# Interface mutations in a minibinder against a DUF1257 domain-containing protein

The surface covered by the binder consisted of a β-strand, a neighbouring helix and adjoining loops of a DUF1257 domain-containing protein from Thermodesulfobacteriota. The strand offered backbone groups for hydrogen bonding, while the helix presented glycines and aliphatic side chains alongside polar and charged residues. All structures and effects on binding described here came from a structure prediction model, not from laboratory measurement.

Target sequence: MSHVSHIQLKIYDLSAIKRACSRMGFRFMENQKTYIWYGKLVEPEKYPLPPGITEEELGHCDHAIQIPNARYEIGIIKRNGSYMLLCDFWDSKLKRAIGENGGLLKQAYGVEVIKEAVRKKRYSYNEKQVNSGIELTITL

Starting binder sequence: VRLDDPPENPNGNFYIIVAARIDADTPEEYRRERRKARKAAERLREEAARDNAPDIPEYIGFVQ

Predicted starting complex, target first:
Amino acid sequence: MSHVSHIQLKIYDLSAIKRACSRMGFRFMENQKTYIWYGKLVEPEKYPLPPGITEEELGHCDHAIQIPNARYEIGIIKRNGSYMLLCDFWDSKLKRAIGENGGLLKQAYGVEVIKEAVRKKRYSYNEKQVNSGIELTITL
Amino acid sequence: VRLDDPPENPNGNFYIIVAARIDADTPEEYRRERRKARKAAERLREEAARDNAPDIPEYIGFVQ
Repeated sequence: MSHVSHIQLKIYDLSAIKRACSRMGFRFMENQKTYIWYGKLVEPEKYPLPPGITEEELGHCDHAIQIPNARYEIGIIKRNGSYMLLCDFWDSKLKRAIGENGGLLKQAYGVEVIKEAVRKKRYSYNEKQVNSGIELTITL
Repeated sequence: VRLDDPPENPNGNFYIIVAARIDADTPEEYRRERRKARKAAERLREEAARDNAPDIPEYIGFVQ
């Protein structure tokens, strides 16, 4: 079922989302003002618009994320000093790349936020994959 | 040796574990360094929460 969804993640740090894109092999498209989605609402009474987004605003953004081999893109929209992420999960390649609820992208962003905090404290760290998680080992 | 296991993957989300490596020669040194690592991890969790990454479970395990 095609509709634009809000990924439950508020972005304050564009540099962290850029690093998240880099680690996942996605392209951060700075100042791209549209993002590709299905292009029309399906069952709008069943699938409400994202919070604070009108129908006319769908497909418009401040920046975008392009995912290799995916047809649809992720829109990054500035709102009240932060950014929200919108995408259409109808594209199965996009959904696989970021997880059902965008969980892989949320994880990548979170890791990059934590790594920056570690760097600011001048700690060293080691990162490794553990099942579906990421273990960040710090050395003080 | 890891002190804590990672959680199950609740709600299908992915997680991040913050662990600390402690190399200490005495029990007193180990306790002091563990306390520092715990405080550091708590501050890192606070920064991640401030950036609205609510699905990131955080664990502190101690590796020797």

In the 64-residue starting design, the first strand paired with target residues I134 to I138, and the first helix lay against the target helix. Each variant was made from the running best, initially this design, and compared with it.

## A40T and A48S

Two alanines in the binder helix were replaced: A40, which lay against target Y123, and A48, which met target I114. The variant was about level with the starting design by the score. T40 additionally reached target L140, S48 added target V113, and binder E47 formed a salt bridge with target K121. Small hydroxyl-bearing side chains appeared to fit without offering an advantage, and neither was kept.

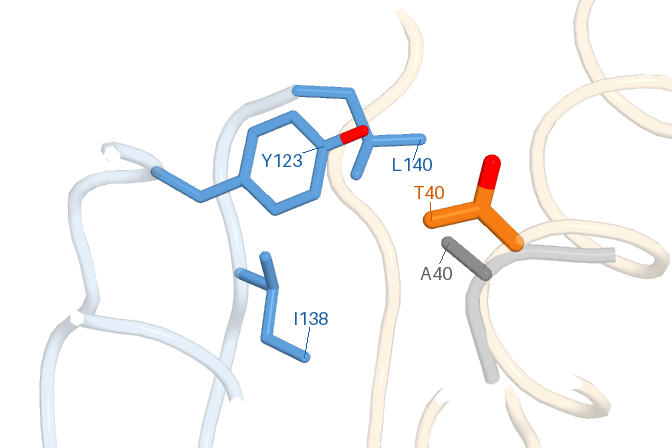
A40T beside target Y123, I138 and L140, with the old side chain in gray, the new one in orange and target residues in blue. Throughout, dashed lines are the polar contacts of just the one model drawn; only those that persist from model to model count as bonds in the text.

## F14R and L44I

F14, in the loop before the binder's first strand, rested on target G103, L104 and Q107, while L44 in the binder helix contacted target A117 and V118. Mutating both left the score essentially unchanged, and the running best stood. R14 still met target L104 and Q107, and I44 lay against target V118 and Y123. Isoleucine probably preserved the nonpolar role of leucine.

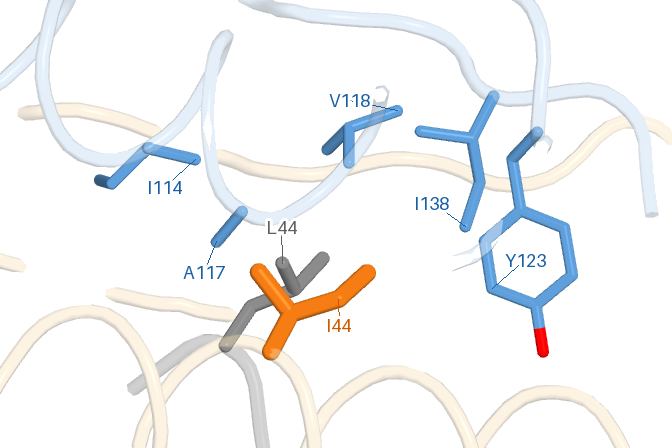
L44I among target I114, A117, V118, Y123 and I138.

## I16Q and L44F

I16 projected from the binder strand toward target Q107, G110, V111 and I114. It became glutamine, while binder L44, next to target A117 and V118, became phenylalanine. This variant was inferior by the score and was dropped. It could not be placed reliably on the target. A polar amide in a nonpolar site, an oversized ring, or both may have been responsible.

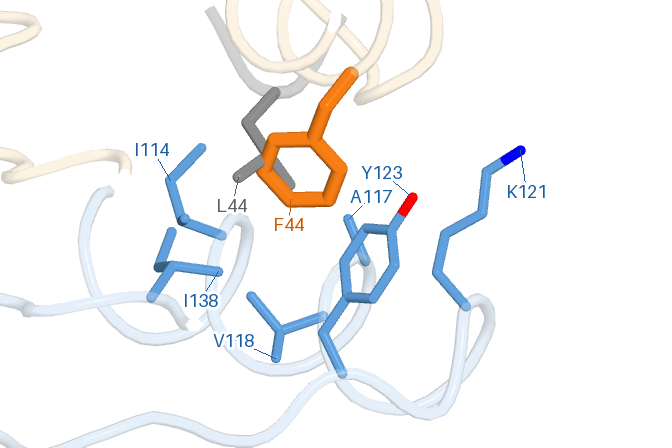
L44F with nearby target residues, including A117, V118, K121 and Y123.

## I17V and E33L

Binder I17 made backbone hydrogen bonds with target I134 and L136 and lay alongside target E135; E33, in the binder helix, only grazed target L140. The score scarcely distinguished the variant from the running best, which was retained. V17 kept the same contacts, and L33 had no persistent partner. Valine, also β-branched, presumably supported strand pairing as isoleucine had.

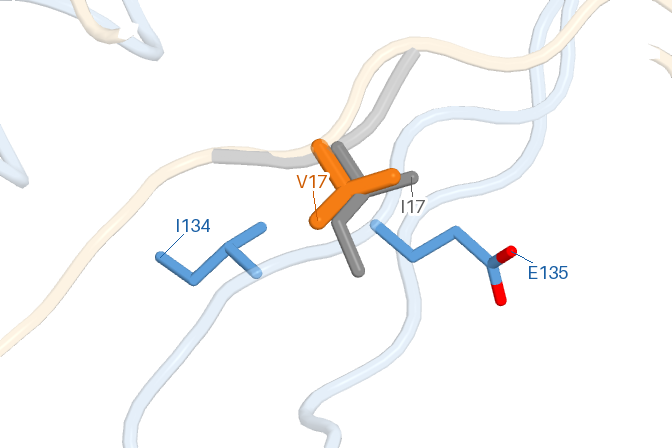
I17V next to target I134 and E135.

## A19Q and N52H

A19 in the binder strand paired with the backbone of target L136 and I138 and touched target T137. Binder loop residue N52 lightly brushed target K10 and Y12. The double mutation proved comparable by the score and was not carried forward. The binder shifted, with Q19 now pairing with target I138 and L140 and hydrogen bonding to target T139, while H52 met target G110. The new contacts may simply have offset those lost.

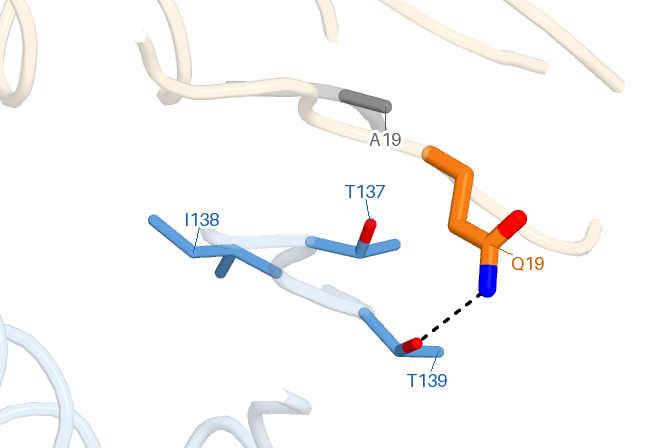
A19Q near target T137, I138 and T139, with the old binder superimposed on the new pose.

## A19S

Binder A19, facing target L136 to I138, was next mutated alone, to serine. No appreciable change in the score followed, so alanine stayed. S19 retained backbone pairing with target I138 but lost its contacts with target L136 and T137. The contacts did not explain why these losses cost so little.

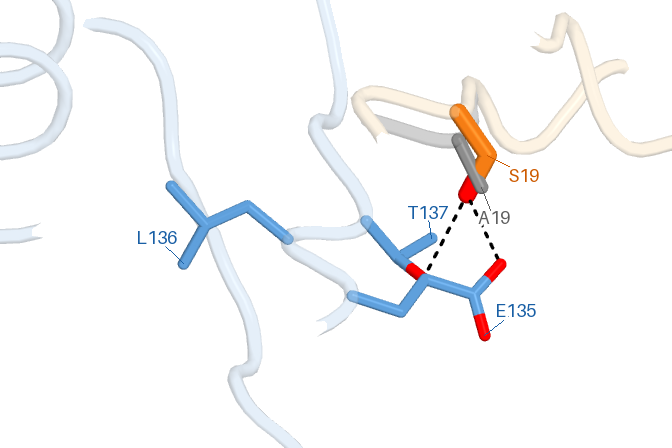
A19S opposite target E135, L136 and T137.

## V18D and L44R

Charged residues replaced binder strand residue V18, which touched target I114, and binder L44, which touched target A117 and V118. By the score the result was inferior, and it was set aside. No dependable arrangement of the complex emerged. Burying charge against aliphatic side chains probably carried a desolvation penalty, although the share of each mutation was unresolved.

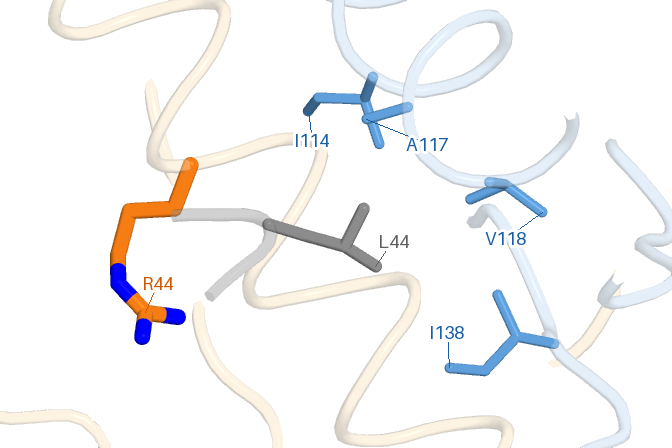
L44R near target I114, A117, V118 and I138, with the variant superimposed on the earlier design's pose.

## R21Q and I56L

R21 in the binder strand paired with target I138, and I56, in the loop following the binder helix, contacted target G110. The variant roughly matched the running best by the score and did not replace it. Q21 preserved the pairing, as expected of an interaction made through the backbone, whereas L56 only skimmed target G110.

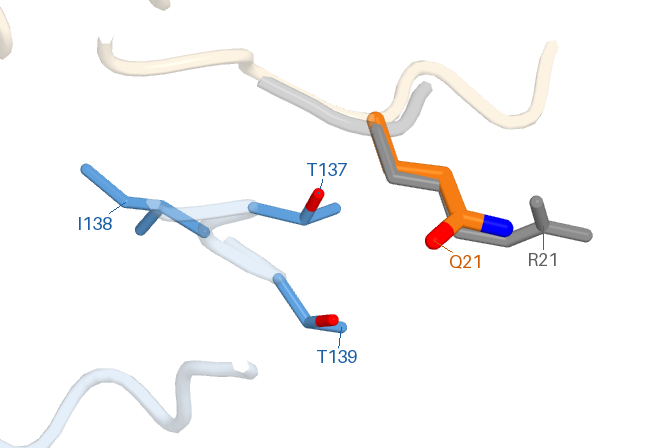
R21Q alongside target T137, I138 and T139.

## R45L

R45, in the binder helix, had no consistent contact with the target. Its replacement by leucine was far superior by the score and became the running best. L45 settled against target I114, and elsewhere binder E47 formed a salt bridge with target K121 and binder P54 reached target G110. The benefit belonged to this single mutation, most plausibly because leucine extended the nonpolar cluster around target I114 in a way that charged arginine could not.

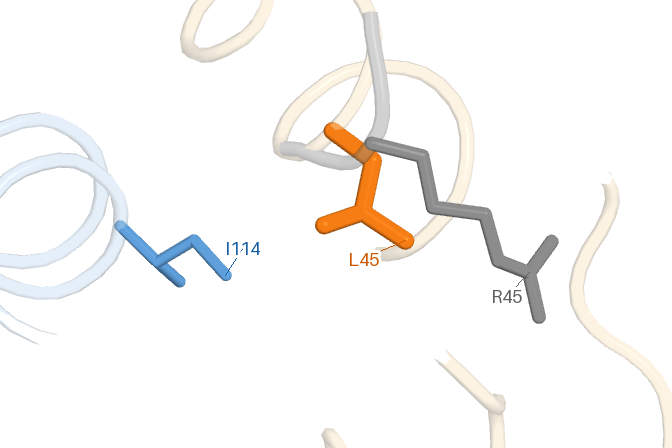
R45L beside target I114.

## V18I and A20F

With L45 in place, two binder strand residues were enlarged: V18, then touching target I114 and I138, and A20, in marginal contact with target I138 and L140. The score remained much the same, and neither mutation was adopted. F20 engaged target I138 and L140 more fully, but I18 touched only target I114, which binder I16 no longer reached. The extra bulk seemed to redistribute packing without improving it.

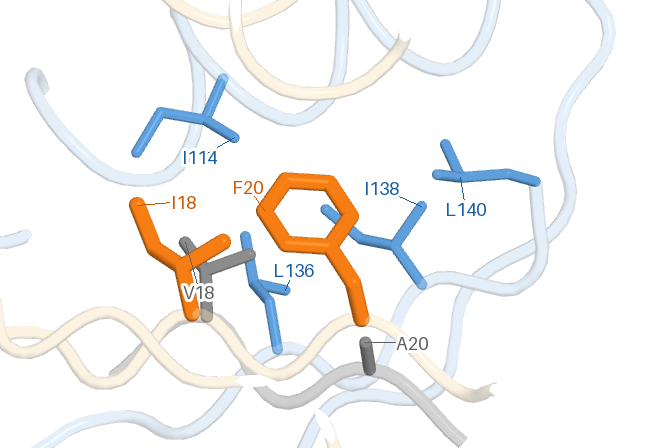
V18I and A20F with target I114, L136, I138 and L140.

## F14P and A53P

Prolines replaced two binder loop residues: F14, which now contacted target G99, G103, L104, Q107 and S132, and A53, which had no stable target partner. Superior by the score, this variant became the running best. P14 touched only target G103 and Q107, and P53 still lacked a steady contact, so added packing did not account for the gain. Proline restricts the backbone and may have favored a suitable loop shape at either position.

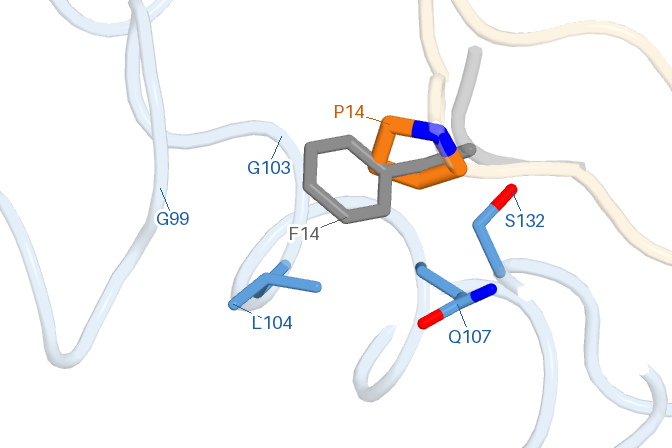
F14P near target G99, G103, L104, Q107 and S132.

## L45K

Binder L45, lying against target I114, was mutated to lysine. The variant was inferior by the score, and leucine was retained. K45 made no lasting target contact, much like the original arginine. Taken together, the three residues suggested that this position favored a nonpolar side chain over a long, positively charged one.

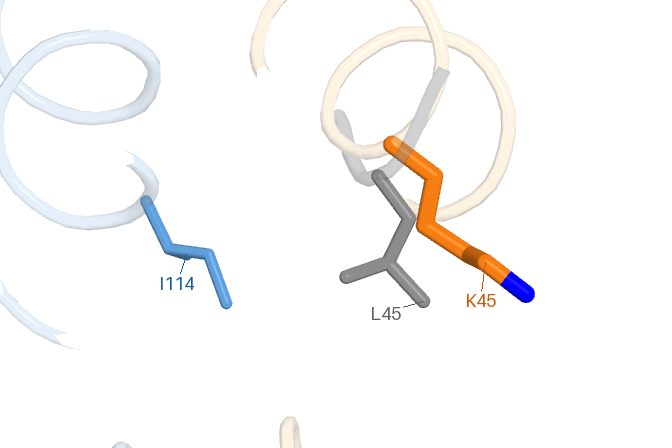
L45K beside target I114.

## E58T

E58, in the binder's second strand, was only just within reach of target I114. Threonine there was about equivalent by the score and was not kept. Its contact with target I114 remained marginal, suggesting that the position contributed little to the interface.

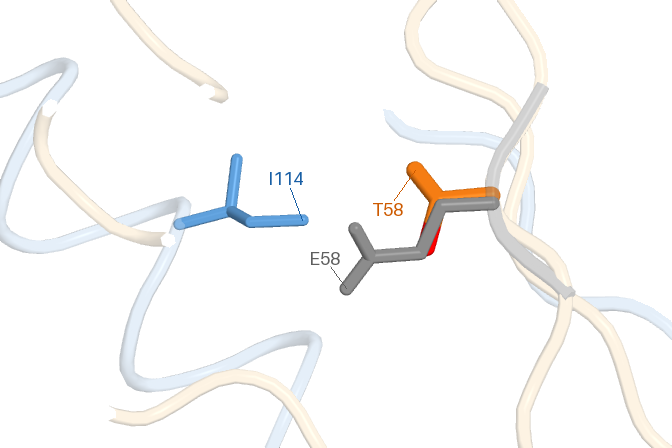
E58T and target I114.

## A19L

In the running best, binder A19 touched target E135 and paired with target L136 and I138. Leucine was neither clearly superior nor inferior by the score, so alanine remained. L19 kept the pairing and added target T137, while binder V18 lost contact with target I114. The position apparently had room for a larger side chain but gained little from it.

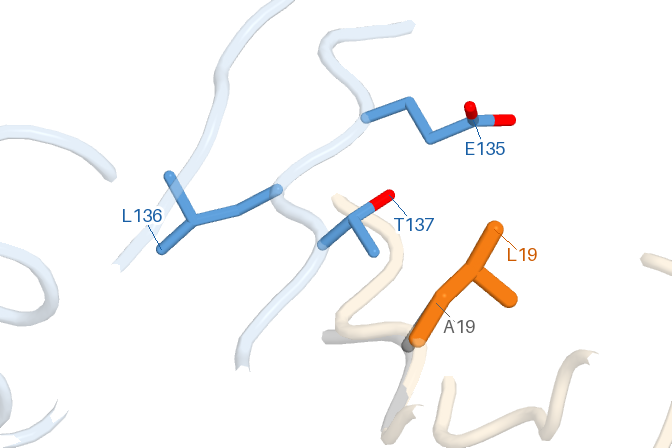
A19L across from target E135, L136 and T137.

## D51N and N52L

D51, at the end of the binder helix, grazed target Y12, and N52 in the following loop grazed target K10. Together the mutations were superior by the score, and both entered the running best. N51 contacted target V113, L52 covered target G110, V113 and I114, and binder P53 now reached target L9 and K106. Leucine plausibly filled the space above the target glycine, although removing the charge at binder position 51 may also have contributed.

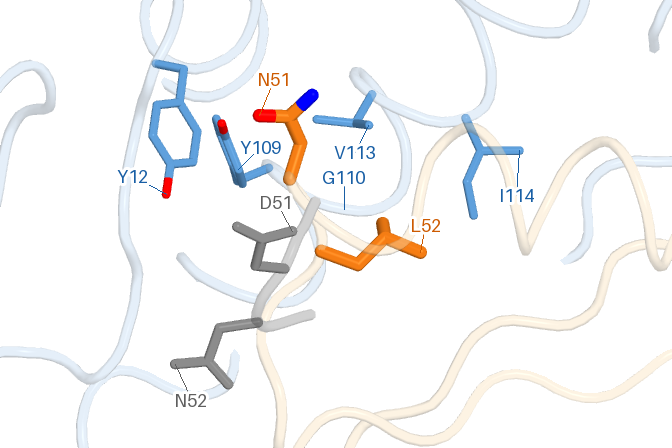
N52L and D51N near target Y12, Y109, G110, V113 and I114, with the old binder superimposed on the new pose.

## A19S and I56G

Binder A19 lay against target E135 and T137 within the paired strand, and binder I56 now rested on target G103, K106 and Q107. The variant was far inferior by the score and was discarded. S19 preserved the pairing and hydrogen bonded to target E135 and T137, whereas G56 kept only a faint contact with target K106. Since A19S alone had been neutral in an earlier background, lost packing or added flexibility from glycine was the likelier cause.

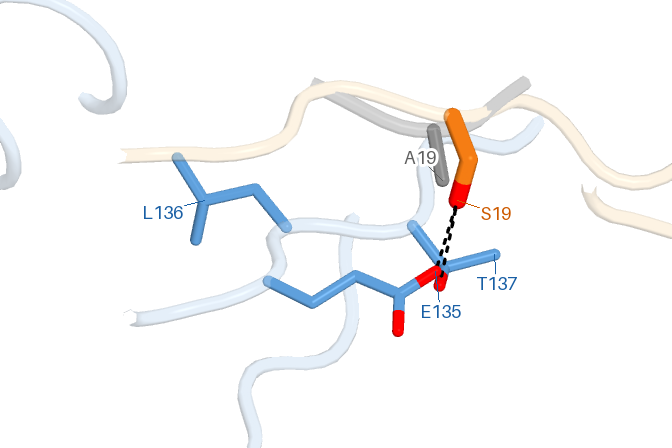
A19S with target E135, L136 and T137.

## P14I and R43K

Binder P14 sat against target G103 and Q107, while R43 in the binder helix had no regular target contact at this stage. Their replacement was inferior by a wide margin in the score, leaving the running best intact. The binder shifted, I14 moved against target Q107, G110 and V111, and the hydrogen bonds from binder N9, G12 and N13 to target S132 were lost or rearranged. Removing proline may have unsettled this loop, though an effect of R43K could not be excluded.

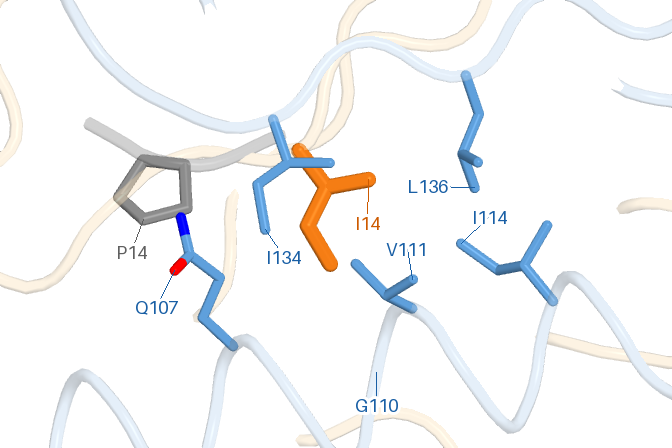
P14I near target Q107, G110, V111 and I114, with the old binder superimposed on the new pose.

## A19E and A37I

Glutamate replaced binder A19 beside target E135 and T137, and isoleucine replaced A37, a binder helix residue that lightly touched target L140. By the score this pair was far inferior, and it was not retained. E19 maintained strand pairing and hydrogen bonded to target T137, but brought its negative charge close to target E135; I37 rested against target L140. Repulsion would fit the earlier tolerance of uncharged residues at position 19, although the bulk of I37 remained a possible contributor.

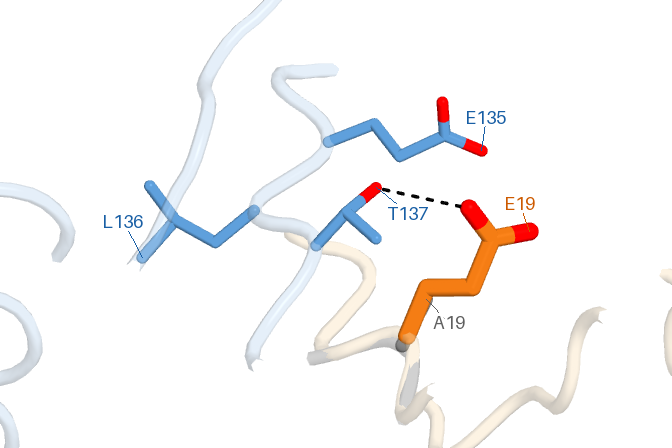
A19E facing target E135, L136 and T137.

## The design with F14P, R45L, D51N, N52L and A53P

The best design overall carried these five mutations. It was far superior to the starting design by the score, and its interface was predicted with confidence.

Final binder sequence: VRLDDPPENPNGNPYIIVAARIDADTPEEYRRERRKARKAAERLLEEAARNLPPDIPEYIGFVQ

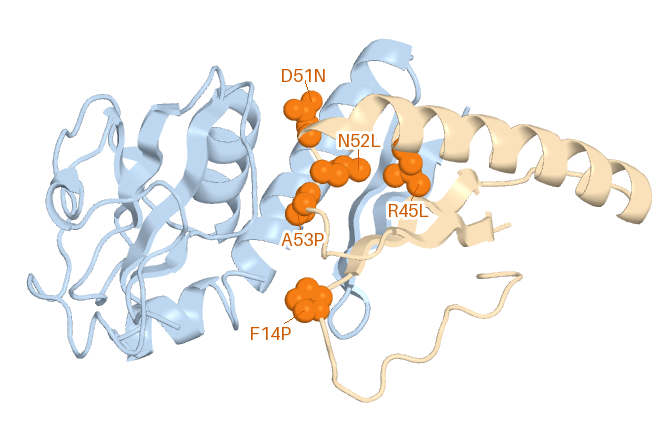
The whole final complex, with the target in pale blue, the binder in pale orange and side chains that differ from the start as orange spheres.

The predictions favored a binder that paired Y15, I17, A19 and R21 with the backbone of target I134, L136 and I138. Side chains here had some latitude: valine was tolerated at 17, glutamine at 21, and uncharged residues of several sizes at 19. Against the target helix, the predictions favored aliphatic side chains, with binder I16, V18, L45 and L52 surrounding target I114, leucine or isoleucine at 44 meeting target V118, and I56 covering target G103, K106 and Q107. Leucine at 45 had the most direct support, whereas prolines at 14 and 53, and N51 with L52, were favored only as pairs. Salt bridges from binder R2, E47 and D55 to target E135, K121 and K106, respectively, bordered this core, but their value was not tested.

The predictions disfavored positive charge at binder position 45. With less certainty, because the mutations came in pairs, they also argued against polar or charged residues at 16 and 18, phenylalanine or arginine at 44, glycine at 56, isoleucine in place of P14, and an acidic residue at 19 beside target E135.